Substitutions in an antibody Fv against transcription-repair coupling factor

The target site, on what may be a single domain of a gammaproteobacterial transcription-repair coupling factor, mixes hydrophobic and charged side chains across helices and loops. A binder must cover the nonpolar surface while compensating any polar groups it removes from water.

Target sequence: MDNTYLTTSELSKRIKYDERVIREQLKDSVLFEGVHYIRPFGGRKILFIWERVEEEMLSGVSMQSLITGL

Starting Fv: VH: QVQLVQSGAEVKKPGASVKVSCKASGYTFTKYGIHWVRQAPGQGLEWIGYIRPYNGRTYYNQKFKNRVTMTRDTSTSTAYMELSRLRSEDTAVYYCARWEFRYDKGVAVLAIWGQGTTLTVSS VL: DIQMTQSPSSLSASVGDRVTITCKASQSLLFNGNNFLNWYQQKPGKAPKLLIYAASSLQSGVPSRFSGSGSGTDFTLTISPVQAEDFATYYCQQTVSRQQTFGAGTKLELK

The two are predicted to dock like this:
């Protein structure tokens, strides 16, 4: 399979990006709903899809550069 | 193991085009971005751009934007870089390299490199 | 574009010496507590080899006589003690921006 679903805290530990950076700078600028994360039952909770986030990290450019280099 | 093997040396005249290949083996080709870097004789490293093999998306150094095209063939695990309207100053060794992530620091590196392809542009 | 200035452009050393190479960036390379600065070694006729990532982290398989330091805009690669196989050219690289840039290189030669 298999998708691995991570909370923001779990993603932060895995990639070494602060939770604040993930929420405020990566989410909806680099990592998008329906692609890299979901909201189960349309609620407030966010679960990142690790495999999709990892694809972005390996894509050929730093995720940070997509925030600042635009 | 993980390898990037590039096509052989090229000799071209000014105004021509060259297409360099970079064949990947030992890993899932579509998973990792491929960068191209060149080095003129006696000079430093110059980044040209990258291609995302999964979907073919590219980003080019603005210096080369109008003369470079990067493509890939996922069925052969091969990336290509084509440089057109060649000039003598395009004489260089051209490298492909694989983009990698270092999870302990959240930064990226170019750790796996091809052997280089020498291009000579002369009349 | 972020400009990367290396110094010196070349230096001579003997086996056993301590050498220091500097790299200065025109803008800060610090993001999320880590510096987007890598060091590479290149020998004639060979592709570059990664030595240091994130300014100070040693790549697997690289001898501990190589070390990196610095933050923000000013960075240093130190080799101590220099060995015969260390005579090569060294490059810094920033990856903080999409438009990546390398320093011009520092050639380490045997005295």
């Amino acid at each position: 399979m298999d998708n691995t679903y991570l909370t923001t805290s779990e993603l932060s530990k895995r990639i070494k990006y602060d939770e604040r950076v993930i929420r405020e700078q990566l989410k909806d600028s680099v990592l998008f709903e329906g692609v890299h994360y979901i909201r189960p039952f349309g609620g407030r909770k966010i679960l990142f899809i690790w495999e999709r986030v990892e694809e972005e990290m390996l894509s050929g450019v730093s995720m940070q550069s997509l925030i600042t280099g635009l | 193991q993980v390898q990037l093997v590039q096509s052989g040396a090229e000799v071209k005249k000014p105004g021509a085009s060259v297409k360099v290949s970079c064949k990947a083996s030992g890993y899932t080709f579509t998973k990792y971005g491929i960068h191209w870097v060149r080095q003129a004789p006696g000079q430093g490293l110059e980044w040209i751009g990258y291609i995302r093999p999964y979907n073919g998306r590219t980003y080019y150094n603005q210096k080369f934007k109008n003369r470079v095209t990067m493509t890939r063939d996922t069925s052969t695990s091969t990336a290509y870089m084509e440089l057109s309207r060649l000039r003598s100053e395009d004489t260089a060794v051209y490298y492909c390299a694989r983009w990698e992530f270092r999870y302990d620091k959240g930064v990226a590196v170019l750790a796996i490199w091809g052997q280089g392809t020498t291009l000579t542009v002369s009349s | 574009d972020i400009q990367m200035t290396q110094s010196p452009s070349s230096l001579s050393a003997s086996v056993g010496d301590r050498v220091t190479i500097t790299c200065k960036a025109s803008q800060s390379l610090l993001f999320n507590g880590n510096n987007f600065l890598n060091w590479y070694q290149q020998k004639p006729g060979k592709a570059p080899k990664l030595l240091i990532y994130a300014a100070s982290s040693l790549q697997s398989g690289v001898p501990s006589r190589f070390s990196g330091s610095g933050s923000g805009t000013d960075f240093t690669l130190t080799i101590s003690p220099v060995q015969a196989e260390d005579f090569a050219t060294y490059y810094c690289q920033q990856t903080v921006s999409r438009q990546q840039t390398f320093g011009a290189g520092t050639k380490l030669e045997l005295k």

All structures and binding outcomes here are computed, and none is measured. Numbering is sequential along each chain and follows no antibody convention. Each candidate is compared with the parent sequence, the best design up to that point. The starting Fv has no reliably modelled position on the target.

1. VH G106F, in CDR-H3, reduces predicted binding. A bulky ring replaces a flexible glycine and may restrict the loop, but neither version docks with enough certainty to assign contacts. The parent sequence is kept.

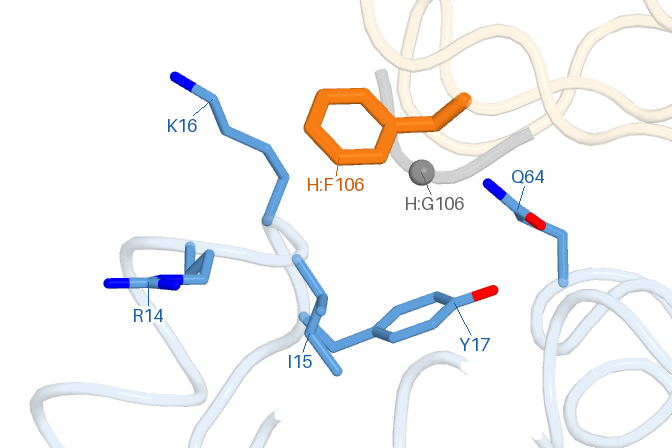
VH G106F is shown with target R14, I15, K16, Y17 and Q64, with the old residue gray, the new side chain orange and target residues blue. Throughout, dashed lines are the polar contacts of just the one model drawn; the description keeps to bonds found in a majority of the models.

2. VH V107I, at the next CDR-H3 position, is predicted to be harmful and is set aside. Isoleucine lengthens a branched side chain by a carbon. The binding orientation remains uncertain, so contacts offer no explanation.

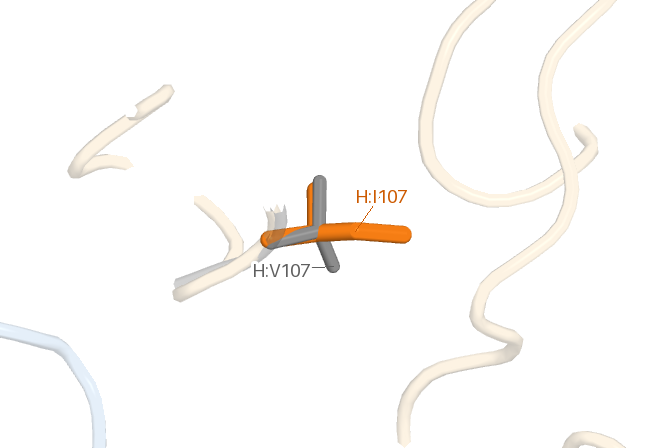
VH V107I is shown, with no target residue near enough to draw.

3. With VH Y32N, I51N and W99D, predicted binding is reduced. Large aromatic or aliphatic side chains become small polar ones in each VH CDR. Loss of nonpolar surface may matter, but the complex is poorly defined and the effects cannot be separated. None is retained.

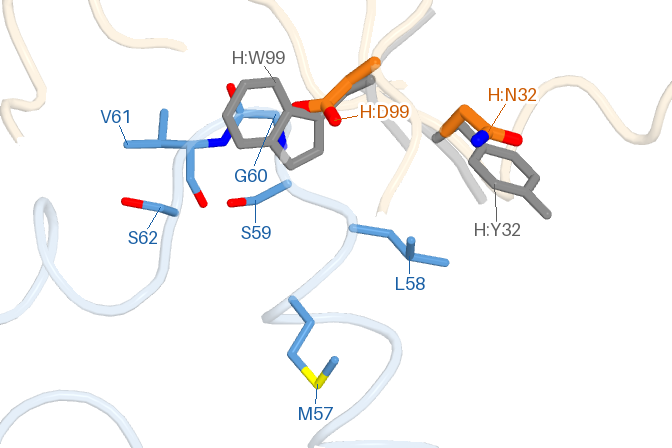
VH W99D and Y32N are shown with target M57 through S62.

4. VH G33K in CDR-H1 and Y50L in CDR-H2 are together predicted to be harmful. The first introduces a long, positively charged side chain, and the second removes an aromatic ring and its hydroxyl. No dependable interface emerges to explain the result, and the starting Fv remains the parent sequence.

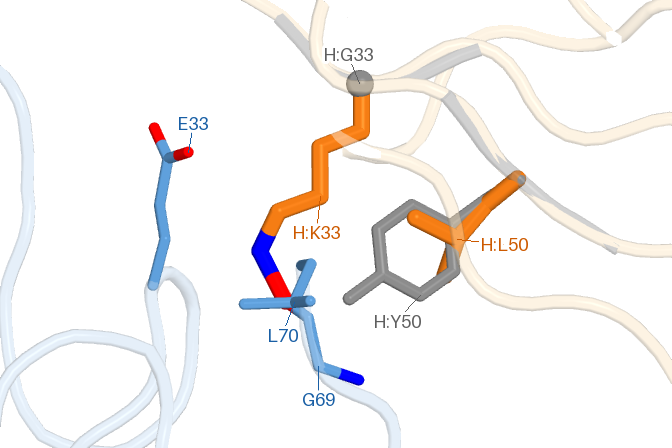
VH G33K and Y50L are shown with target E33, G69 and L70, with the old binder overlaid on the new pose.

5. Combining VH R57D, VH K105R and VL F36T improves predicted binding, and this candidate becomes the parent sequence. The Fv now adopts a defined position. However, neither VH D57 in CDR-H2 nor VH R105 in CDR-H3 contacts the target consistently, and VL T36 in CDR-L1 only grazes target Q64. These contacts do not explain the gain, which cannot be assigned to any one substitution.

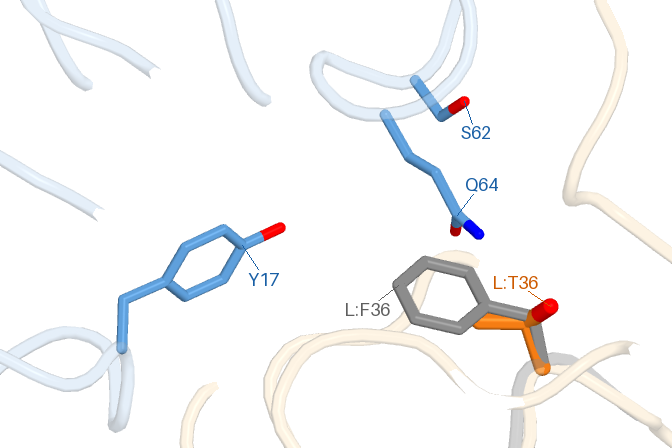
VL F36T is shown with target Y17, S62 and Q64.

6. VL T95N, in CDR-L3, is predicted to be helpful and is carried forward. Both threonine and asparagine hydrogen-bond to target S62 through their backbone, while neighbouring VL V96 loses its own backbone bond to that serine. With no contact gained, the benefit may be indirect, perhaps through loop conformation.

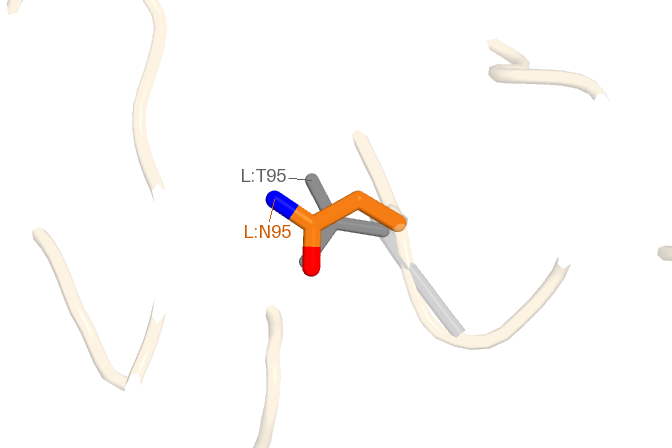
VL T95N is shown, with no target residue within drawing range.

7. VL T36Y reduces predicted binding. Tyrosine packs against target Q64, which threonine only brushes, and VL V96 exchanges its packing on that glutamine for a backbone hydrogen bond. Meanwhile, VL F31 loses its contact with target I67. The packing lost nearby may outweigh what the ring adds, and the parent sequence keeps threonine.

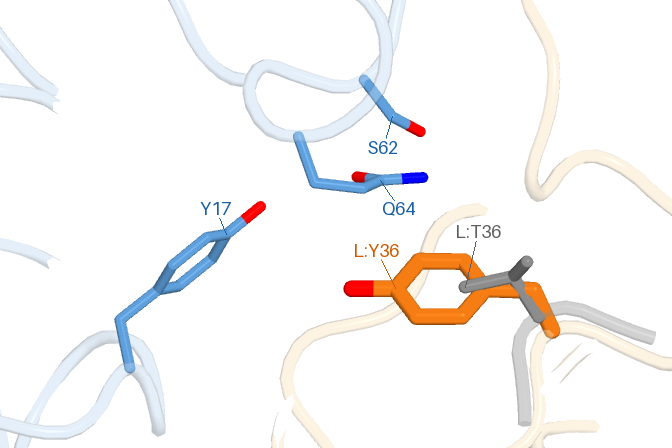
VL T36Y is shown with target Y17, S62 and Q64.

8. VH W99Y, in CDR-H3, is predicted to be very harmful and is rejected. Tryptophan hydrogen-bonds to the backbone of target M57 and lies against target L58, G60, V61 and S62. Tyrosine keeps most of this packing but bonds instead to the backbone of target V61 and S62. VH R52 also loses its bond to the backbone of target E55. The indole probably places its donor where a phenol cannot, and the replacement bonds appear not to compensate.

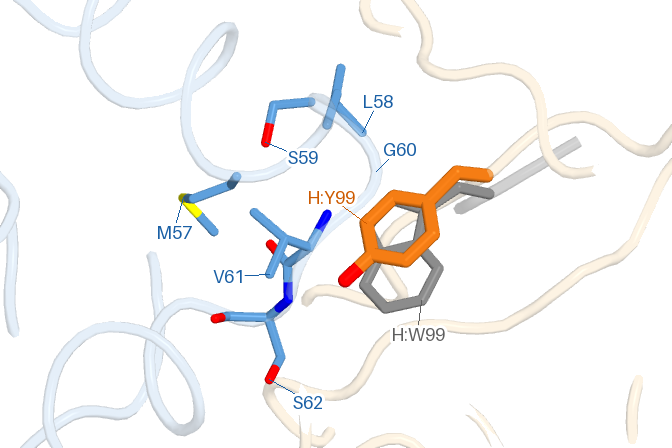
VH W99Y is shown with target M57 through S62.

9. Predicted binding is greatly reduced by VL R98L, in CDR-L3. Arginine rests against target V61 and forms a backbone-to-backbone hydrogen bond with target L70. Leucine contacts target V61, S65 and L70 but lacks that bond, suggesting that broader packing is a poor exchange for main-chain pairing. Arginine stays.

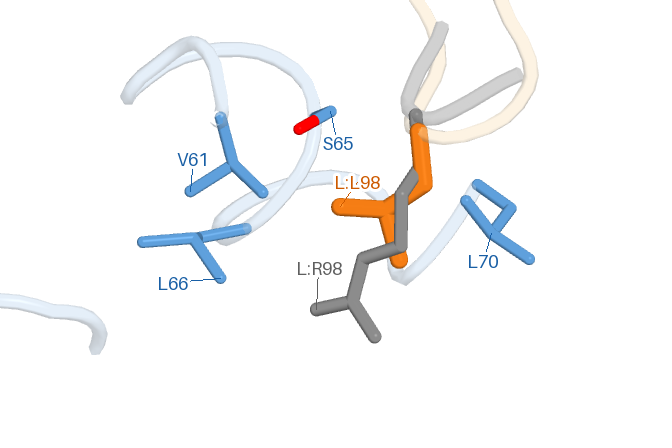
VL R98L is shown with target V61, S65, L66 and L70.

10. VH W99F with VL R98F reduces predicted binding, and neither is kept. VH F99 still covers target L58, G60 and V61 but has no side-chain donor for the target M57 backbone. VL F98 preserves the main-chain bond to target L70 and packs against target V61, S65, L66, G69 and L70, while VH G106 gains a backbone bond to target Y17. The missing indole bond could outweigh these gains, although loss of the arginine may also contribute.

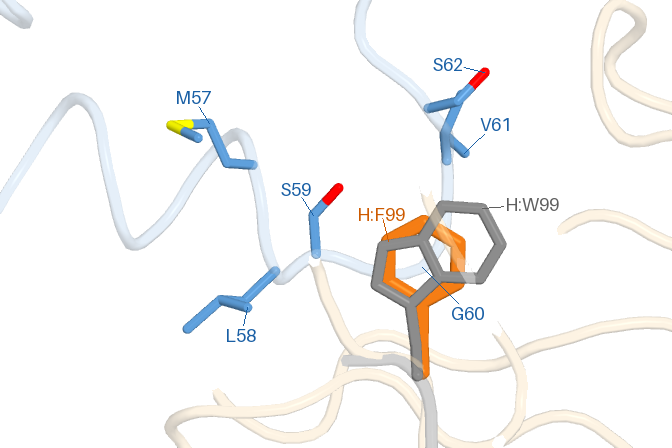
VH W99F is shown with target M57 through S62.

11. The CDR-H3 pair VH Y103V and G106L is predicted to be very harmful. In the parent sequence, VH Y103 packs against target W50 and M57 and hydrogen-bonds to target E54, while VH G106 skims target I15, K16 and Y17. The candidate no longer docks reliably and is discarded. Valine lacks the ring and hydroxyl, and leucine may crowd the loop, so either could be responsible.

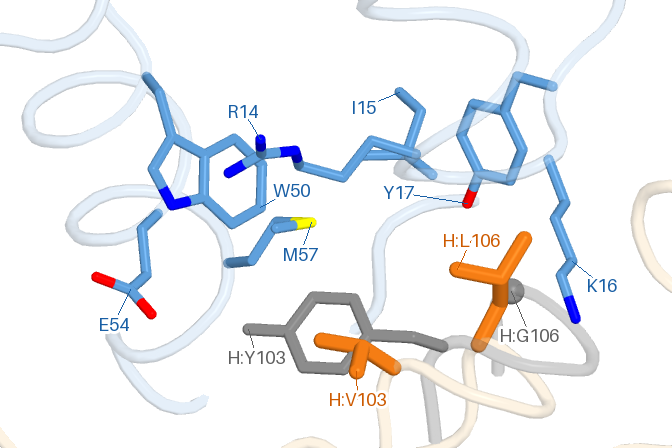
VH Y103V and G106L are shown with target R14 through Y17, W50, E54 and M57.

12. VH G33A with VL N95T sharply reduces predicted binding and is not adopted. In the parent sequence, VH G33 pairs backbone to backbone with target L58, and the VL N95 backbone bonds to target S62. The candidate has no well-defined interface. It differs from candidate 5, which does, only by VH G33A, suggesting that even a methyl group disturbs the close approach to target L58.

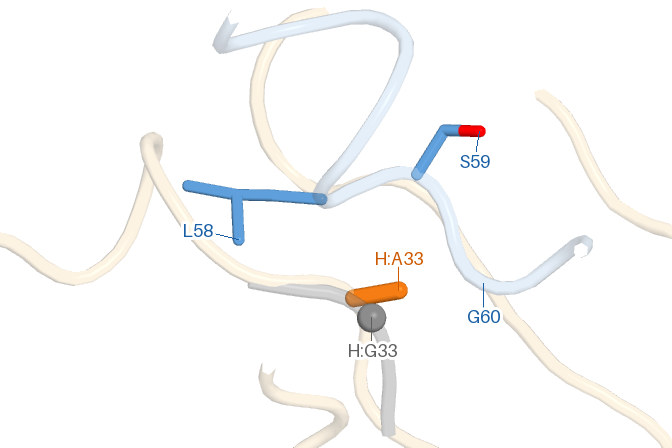
VH G33A is shown with target L58, S59 and G60.

13. With VH G33A and Y103E, predicted binding is greatly reduced, and the parent sequence stands. The placement of the Fv again becomes uncertain. Alanine may disrupt pairing with target L58, while glutamate removes the ring that meets target W50 and M57 and could repel target E54. Their separate shares are unknown.

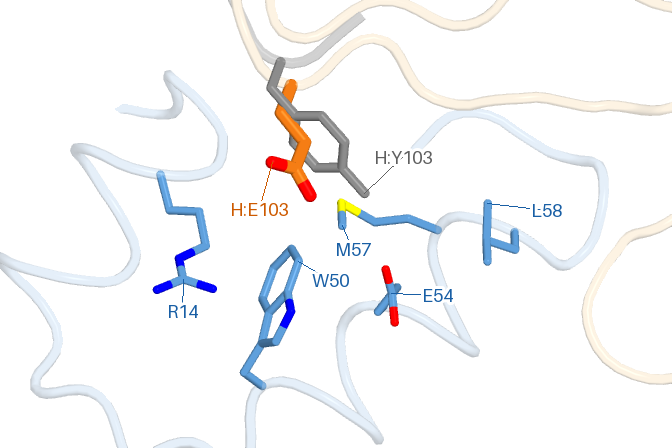
VH Y103E is shown with target R14, W50, E54, M57 and L58.

14. VH A108N with VL T36Y is predicted to be helpful, and both enter the parent sequence. In CDR-H3, where alanine makes no lasting contact, VH N108 hydrogen-bonds to the backbone of target M57. VL Y36 again packs against target Q64. VH F101 gains packing on target I15, as does VL F31 on target T68, and the VH Y103 backbone bonds to target K16. In exchange, VL N32 and V96 lose packing on target Y17 and Q64, respectively, and VL N95 loses its bond to target S62. Since candidate 7 differs only in lacking VH A108N, the asparagine appears to drive the gain, plausibly by satisfying a target backbone group.

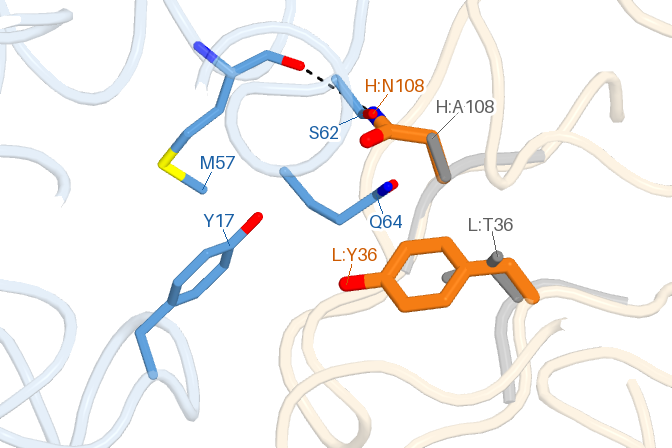
VL T36Y and VH A108N are shown with target Y17, M57, S62 and Q64.

15. VH Y54S, in CDR-H2, improves predicted binding and is retained. Neither the large tyrosine nor the small serine touches the target consistently, so the contacts leave this gain unexplained.

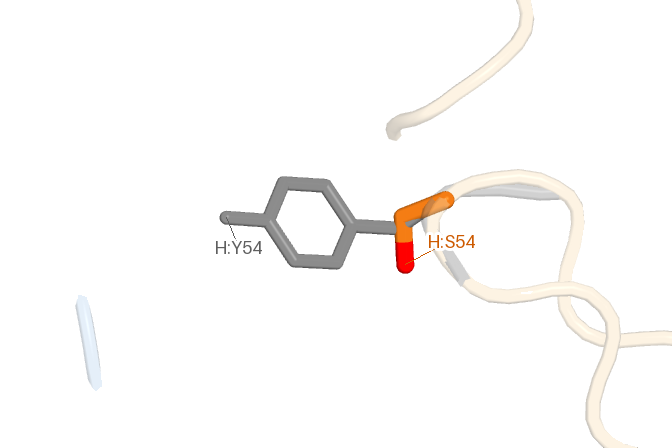
VH Y54S is shown, with no target residue close enough to include.

Candidate 15 ranks highest, with predicted binding greatly improved over the start and a confidently modelled interface. Relative to the start, it carries VH Y54S, R57D, K105R and A108N, and VL F36Y and T95N.

Final Fv: VH: QVQLVQSGAEVKKPGASVKVSCKASGYTFTKYGIHWVRQAPGQGLEWIGYIRPSNGDTYYNQKFKNRVTMTRDTSTSTAYMELSRLRSEDTAVYYCARWEFRYDRGVNVLAIWGQGTTLTVSS VL: DIQMTQSPSSLSASVGDRVTITCKASQSLLFNGNNYLNWYQQKPGKAPKLLIYAASSLQSGVPSRFSGSGSGTDFTLTISPVQAEDFATYYCQQNVSRQQTFGAGTKLELK

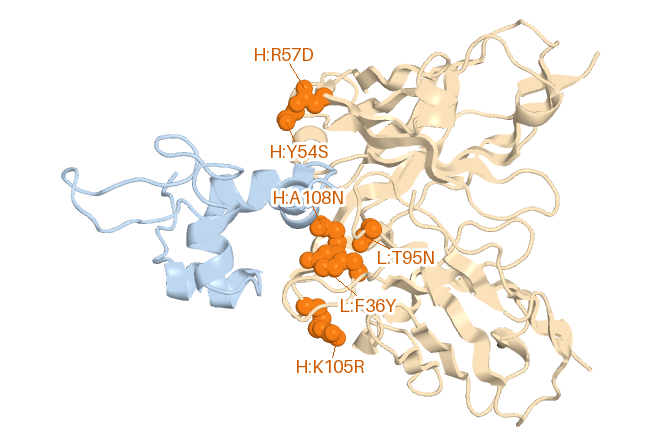
The whole final complex is shown, with the target pale blue, the binder pale orange and side chains that differ from the start as orange spheres.

The predictions favor a binder that hydrogen-bonds to the target backbone around M57 to G60 and covers the adjoining surface with aromatic rings. At the centre, they favor tryptophan at VH 99, glycine at VH 33 and asparagine at VH 108. VH Y32, H35 and Y50 surround the same stretch, while VH F101 and Y103 cover target M57 and extend to target I15 and W50, respectively. VH K31 and R52 form modelled salt bridges with target E54 and E56, although neither position is varied.

In VL, F31 and Y36 supply aromatic packing around target Q64, and CDR-L3 meets target L70, with arginine favored at VL 98. The predictions argue against smaller rings at VH 99, added bulk at VH 33 and leucine at VL 98. They also caution against losing the VH Y103 ring, though that change appears only in combinations. Extra packing is not expected to help when it costs a hydrogen bond to the backbone of target M57 or L70.